# Reading a nanobody interface on porcine AWN

The surface this nanobody covers lies on the CUB domain of the pig carbohydrate-binding protein AWN. It is a patch of strands and an adjoining loop, where hydrophobic side chains sit beside an arginine, a lysine and backbone groups open to hydrogen bonding.

Target sequence: CGGVLRDPPGKIFNSDGPQKDCVWTIKVKPHFHVVLAIPPLNLSCGKEYVELLDGPPGSEIIGKICGGISLVFRSSSNIATIKYLRTSGQRASPFHIYYYAD

Starting nanobody sequence: EVQLVESGGGLVQPGRSLTLSCAASGFNFIRSSMGWYRQAPGKQRELVAAIYLTVTFYADSVKGRFTISRDNAKNSIYLQMNSLRPEDTALYYCAASELGGDIKNYWGQGTQVTVSS

Predicted starting complex, target first:
């Protein structure tokens, strides 16, 4: 799970596996921005989360998601990062997140 | 206090148009992903359209017929609904996802749109 993603449009898929934390960094061409379309995530709140960062890994977290409504986001630079985290023993909930260049 | 107040619903004939409005207050409108959702009787709520800054998204069923827009001076979003069909009949909700730390979600009360002859 995780990795550096180039060549939008595309999607991130999360599934159950051995890794507890997954990090996807989406990089688009300079002068373009990452657009994320996040459907309602049906995660186990308190036990698993998606963190949205406006930039590379290590950037400030601008959103922490476990459920809710669909969300559209546009990064301020050509990089955005999605982190999936879960507690020990928690099975990973499957989800998709779609990414585009703008 | 957070408020999302929808208006503009009503009864219209197929093929006609309506404009929905949503006035927002009590949260950071500019830092929010805003959207329109609808729920027909016995169905789950579904996304109709979303807007964040300059980017928009539409459900496949409404592409080419509906347009979402925003007015930052009025803290409002709008949904222009053209070529309405009976299957567009639903309770339409304005919703917001406010960014910054834990994402906070807010819902309006809904405005009814009925498309019938």

All structures and binding effects described here come from computation, and none is a laboratory measurement. Residues are numbered sequentially along each chain, not by an antibody scheme.

At the start, the binder's CDR1 loop meets target Leu71 and Val72, CDR2 covers the area around target Val72 and Arg74, and CDR3 runs along target Ile62 to Ile65. Framework residues rest on target Ile69 and Ser70. Each mutant is made from the running best, initially the starting design, and compared with it.

## CDR3 and CDR2 on the target's strands

Is the mutant with Ser97→Phe and Ile103→Leu, both in CDR3, predicted to bind more strongly? No, it appears to bind far more weakly. Ser97 lies against target Ile69 and Leu71, while Ile103 contacts target Gly63, Ile65 and Leu71 and forms a backbone hydrogen bond with Lys64. The mutant cannot be placed reliably, so its contacts are unknown. The phenyl ring may be too bulky, but the two effects cannot be separated.

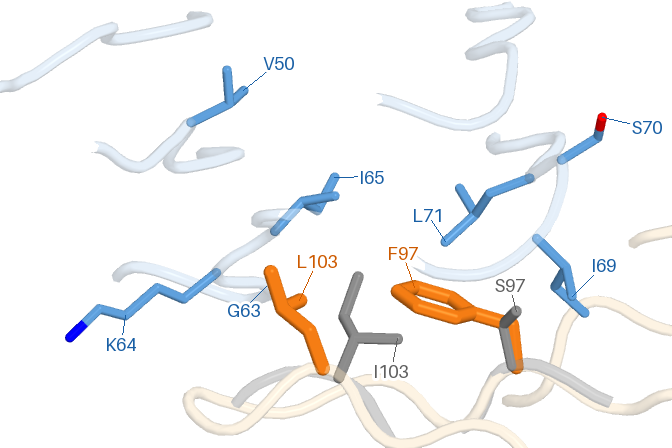
Ser97→Phe and Ile103→Leu are overlaid on the earlier pose near target Ile65, Ile69 and Leu71, with old side chains gray, new ones orange and target residues blue. Throughout, dashed lines are the polar contacts of just the one model drawn; only those that persist from model to model count as bonds in the text.

Does Val55→Ala in CDR2 make the binder less effective? No, it is predicted to be more effective, and becomes the running best. Alanine keeps valine's contacts with target Val35 and Arg74, and neighboring binder Thr54 gains a hydrogen bond to Arg74. A smaller side chain may let the loop settle against the arginine.

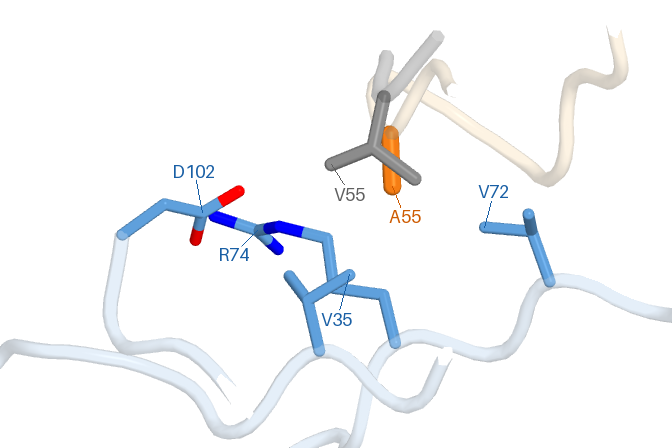
Val55→Ala is shown beside target Val35, Val72 and Arg74.

Are Leu53→Thr in CDR2 and Ile103→Val in CDR3 tolerated without loss of predicted affinity? Yes, it even improves, and both are carried forward. Position 53 only grazes target Arg74 in either form. Valine at 103 keeps the contacts with target Gly63, Lys64 and Ile65, including the backbone bond. These unchanged contacts do not explain the gain, and neither replacement can take sole credit.

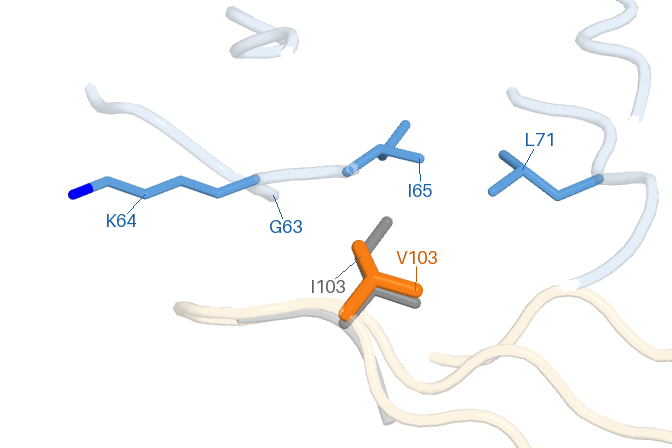
Ile103→Val is shown with target Gly63, Lys64, Ile65 and Leu71.

Is the Thr54→Gly mutant expected to bind more strongly? No, it appears weaker. In the running best's model, this CDR2 threonine only brushes target Arg74, and glycine makes no lasting contact. Losing a hydroxyl near the arginine, or loosening the loop, could account for the drop.

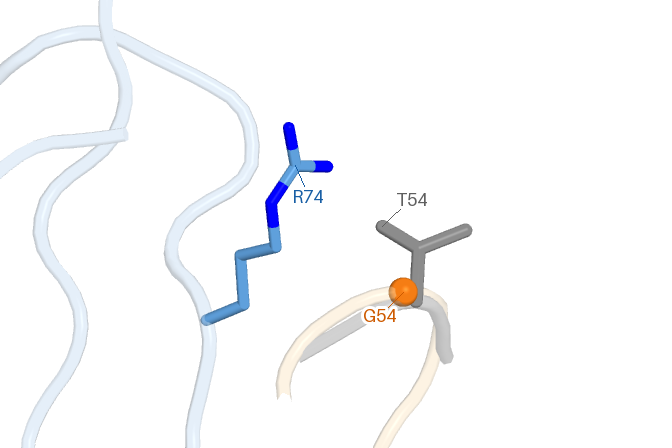
Thr54→Gly is shown next to target Arg74.

## Around target Leu71 and Val72

Does Ser33→Gly in CDR1 render the binder less effective? Yes, far less effective in the prediction. Serine sits against target Leu71 and hydrogen-bonds to the backbone of Val72. Glycine loses that bond and scarcely reaches Leu71, and binder Ser97 loses its Leu71 contact too. The small polar side chain seems to anchor this area.

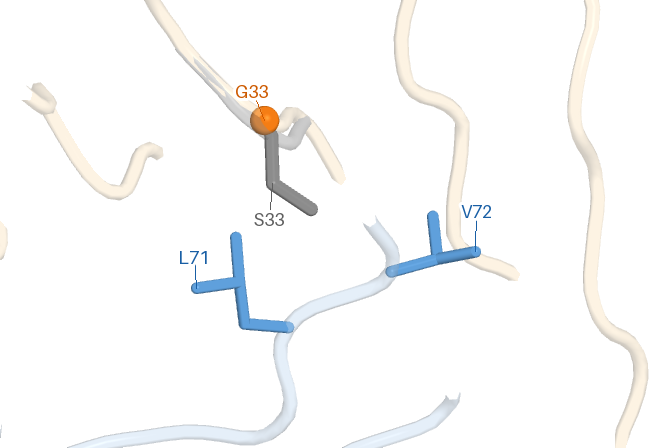
Ser33→Gly is shown with target Leu71 and Val72.

Is Ser33→Lys tolerated at the same position? No, much of the predicted affinity is lost. Where serine gives a defined contact with target Leu71 and a bond to Val72, lysine yields no trustworthy bound arrangement. A long, charged chain probably cannot fit so close to the target backbone.

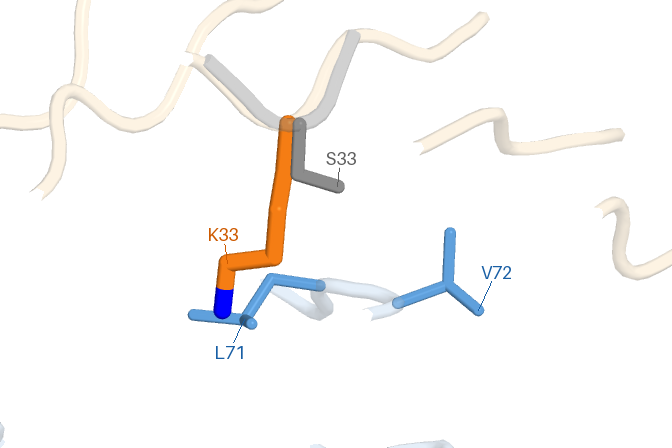
Ser33→Lys is overlaid on the earlier pose beside target Leu71 and Val72.

Is the CDR2 mutant Phe57→Asn predicted to bind more strongly? Yes, it appears to, and it becomes the running best. Phenylalanine at this stage touches target Ala37, whereas asparagine touches both Ala37 and Val72. The ring seems unnecessary, and a compact polar amide may fit this spot more comfortably.

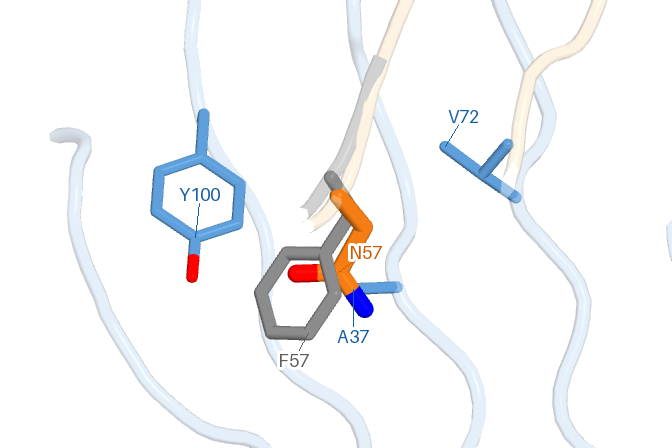
Phe57→Asn is shown near target Ala37, Val72 and Tyr100.

Do Ser33→Met in CDR1 and Ala55→Glu in CDR2 make the binder less effective? Yes, predicted binding is far weaker. Serine's bond to target Val72 and alanine's contacts with target Val35 and Arg74 give way to a complex too uncertain to interpret. Glutamate could in principle pair with the arginine, but both replacements add bulk, and either may be responsible.

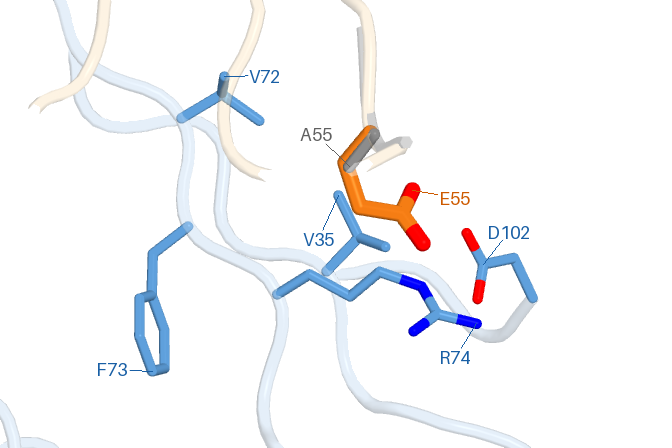
Ala55→Glu is overlaid on the earlier pose near target Val35, Val72 and Arg74.

Are Tyr52→Ala in CDR2 and Gly100→Asp in CDR3 tolerated together? No, computed affinity falls steeply. Tyrosine spans target Val72, Phe73 and Arg74, while alanine reaches only Val72. Aspartate loses glycine's backbone bond to target Ile62, which passes to binder Gly101. Binder Leu99 also leaves target Ile62 and Phe73, and binder Asn57 leaves target Val72. Both loops are disturbed, so the blame cannot be assigned to one.

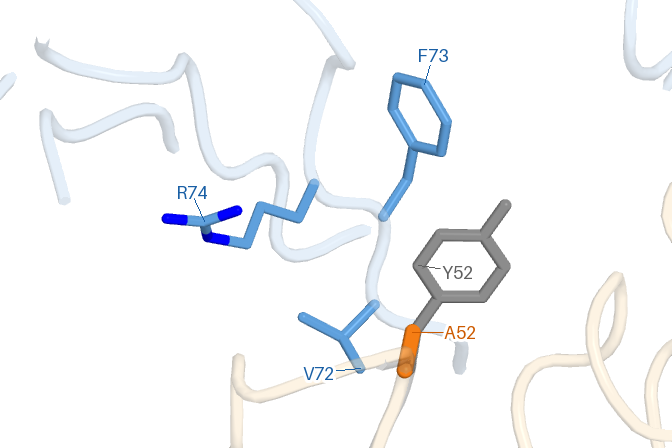
Tyr52→Ala is shown against target Val72, Phe73 and Arg74.

## CDR3 beside target Lys64

Is the CDR3 mutant Asp102→Trp predicted to bind more strongly? Yes, it appears stronger, and the replacement is kept. Aspartate hardly meets target Lys64, but tryptophan lies across target Tyr49, Lys64, Ile65 and Cys66. Binder Val103 trades its packing against target Lys64 for Leu71, and binder Asn105 reaches target Ile69. The broad indole ring probably buries surface that aspartate leaves open.

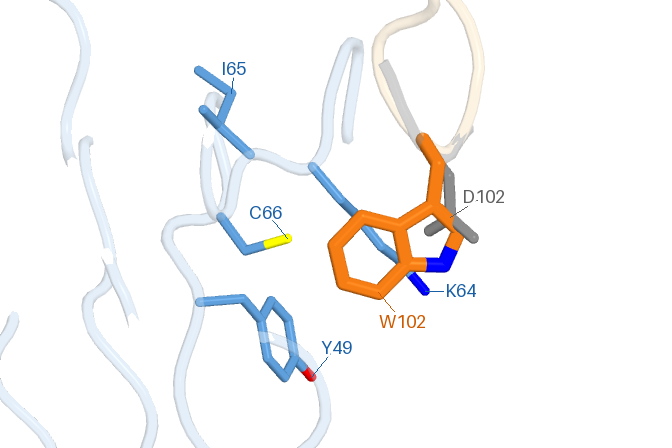
Asp102→Trp is shown with target Tyr49, Lys64, Ile65 and Cys66.

Does Trp102→Glu render the binder less effective? Yes, it is modelled as less effective. The tryptophan's wide contact shrinks to a light touch on target Lys64, and binder Val103 loses target Leu71. Both acidic residues trail tryptophan, which suggests that covering this patch matters more than offering the lysine an opposite charge.

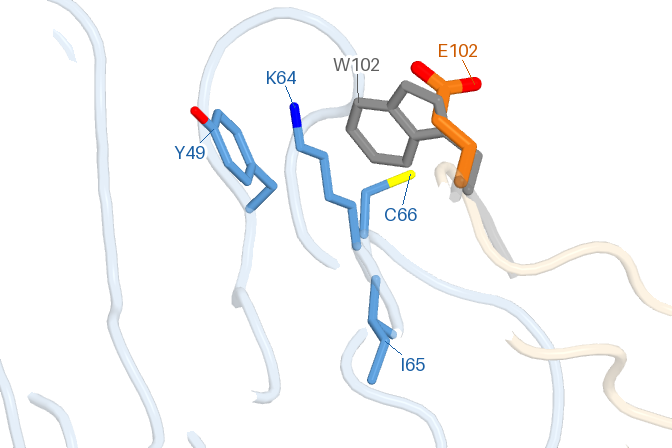
Trp102→Glu is shown beside target Tyr49, Lys64, Ile65 and Cys66.

## Along target Ile69 to Arg74

Is Tyr52→Phe in CDR2 tolerated without loss of affinity? Yes, predicted affinity is about unchanged, and the running best keeps tyrosine. Phenylalanine covers the same target Val72, Phe73 and Arg74, although binder Val103 loses target Leu71. The ring, more than its hydroxyl, appears to do the work.

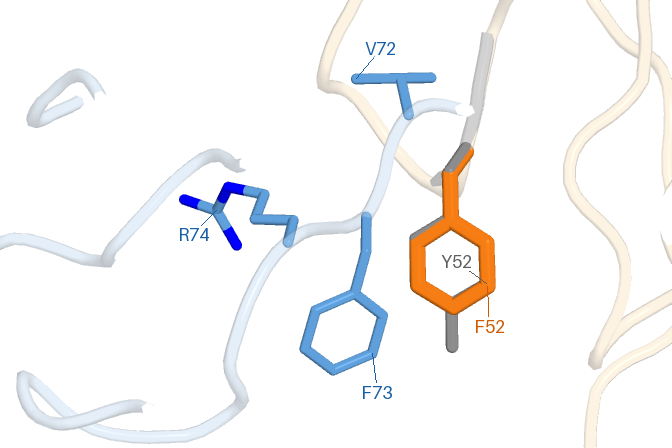
Tyr52→Phe is shown with target Val72, Phe73 and Arg74.

Is the CDR3 mutant Leu99→Phe expected to bind more strongly? No, it appears comparable, so leucine stays. Phenylalanine retains target Ile62 and Phe73 and adds Leu71, but binder Asn57 and Val103 lose their contacts with target Val72 and Leu71, respectively. The gain and losses may cancel.

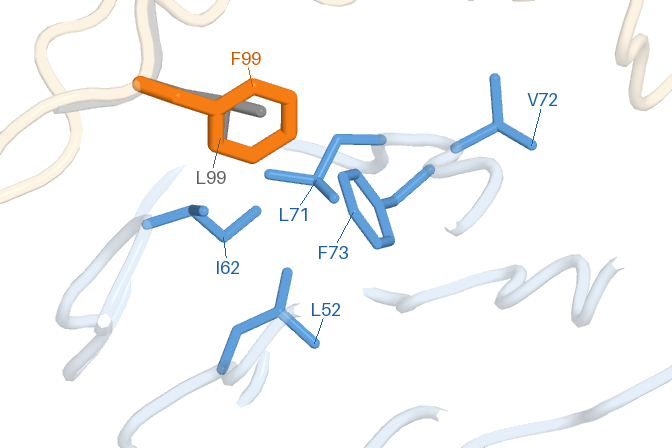
Leu99→Phe is shown among target Ile62, Leu71 and Phe73.

Does Ala55→Leu in CDR2 make the binder less effective? Yes, by a wide predicted margin. Leucine keeps target Val35 and Arg74 and adds Val72, yet binder Thr54 loses its hydrogen bond to Arg74. That bond is also absent with valine, so bulk at 55 plausibly holds the loop out of position.

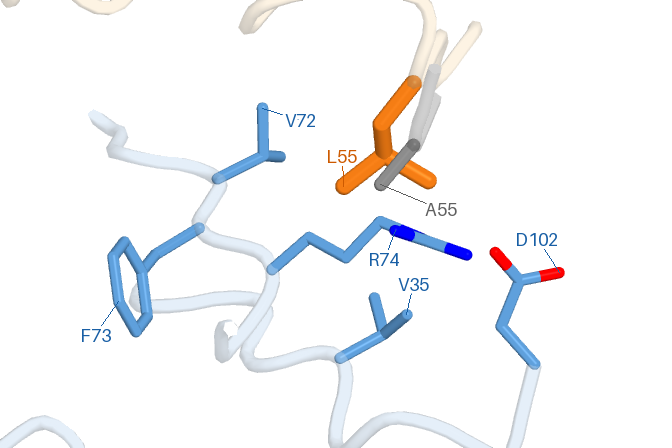
Ala55→Leu is shown near target Val35, Val72 and Arg74.

Is Ser97→Ala in CDR3 tolerated? Yes, with computed affinity about the same, though it is not carried forward. Alanine keeps serine's contact with target Leu71 and adds Ile69. Small size seems to count for more here than the hydroxyl.

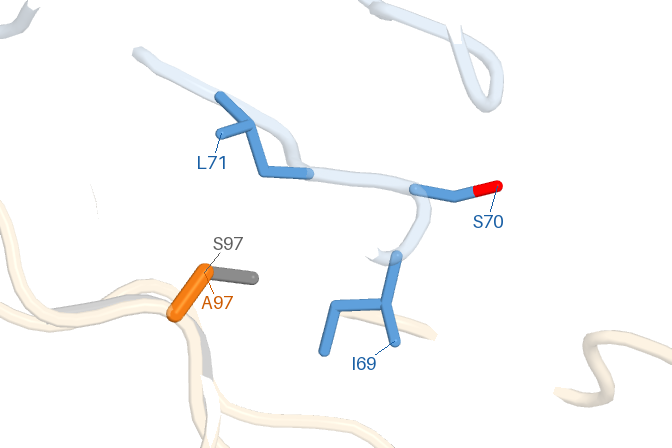
Ser97→Ala is shown beside target Ile69, Ser70 and Leu71.

Is the mutant combining Tyr52→Met and Thr54→Ala in CDR2 predicted to bind more strongly? No, it appears weaker. Methionine holds target Val72 and Phe73 but loses Arg74, and alanine cannot make threonine's hydrogen bond to that arginine. A looser hold on Arg74 is a likely cause, though each replacement's share is unknown.

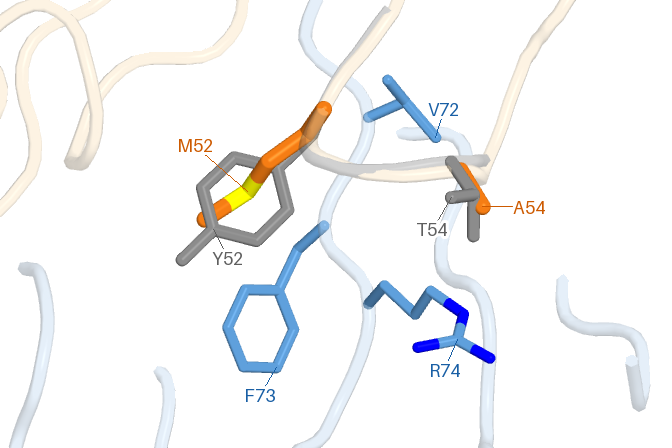
Tyr52→Met and Thr54→Ala are shown with target Val72, Phe73 and Arg74.

Does Ser97→Glu in CDR3 render the binder less effective? Yes, predicted binding weakens. Glutamate keeps target Leu71, adds contact with Ile69 and even hydrogen-bonds to its backbone, while binder Asn105 loses Ile69. Fitting a larger, charged group between hydrophobic residues may cost more than the bond returns.

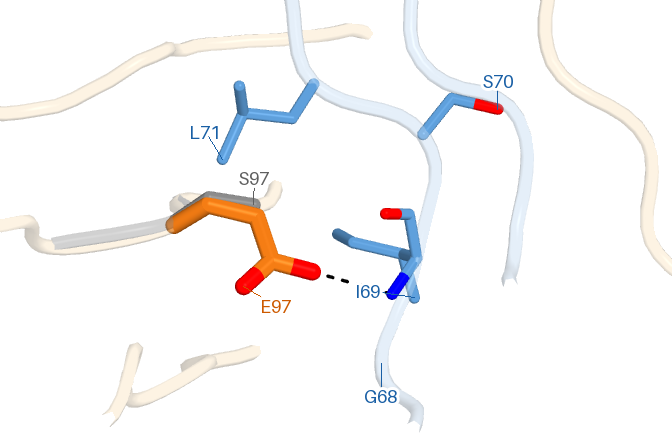
Ser97→Glu is shown along target Gly68, Ile69, Ser70 and Leu71.

## The whole interface

The best design overall carries Leu53→Thr, Val55→Ala, Phe57→Asn, Asp102→Trp and Ile103→Val. It is predicted to bind far better than the start, with a confidently modelled interface.

Its sequence: EVQLVESGGGLVQPGRSLTLSCAASGFNFIRSSMGWYRQAPGKQRELVAAIYTTATNYADSVKGRFTISRDNAKNSIYLQMNSLRPEDTALYYCAASELGGWVKNYWGQGTQVTVSS

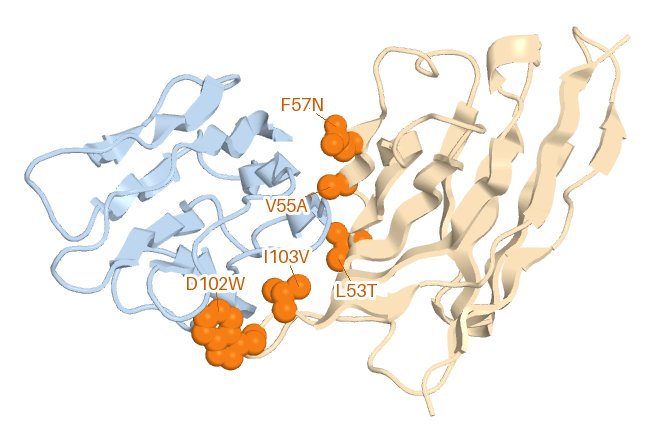
The final complex is shown with the target pale blue, the binder pale orange and side chains that differ from the start as orange spheres.

The predictions favor small binder residues near target Leu71: serine at 33, which bonds to the target backbone, and serine or alanine at 97. Around target Arg74, they favor an aromatic ring at binder position 52, threonine at 54 and alanine at 55, with asparagine preferred to phenylalanine at nearby 57.

In CDR3, they favor tryptophan at 102 over an acidic residue and accept leucine or phenylalanine at 99. Binder Gly100, Gly101 and Val103 supply backbone bonds to target Ile62 and Lys64, while the untested framework residues Tyr37, Leu47 and Trp107 cover target Ile69 and Ser70.

They disfavor glycine at 33 or 54, lysine at 33, and added bulk at 55 or 97, even where the larger side chain makes new contacts.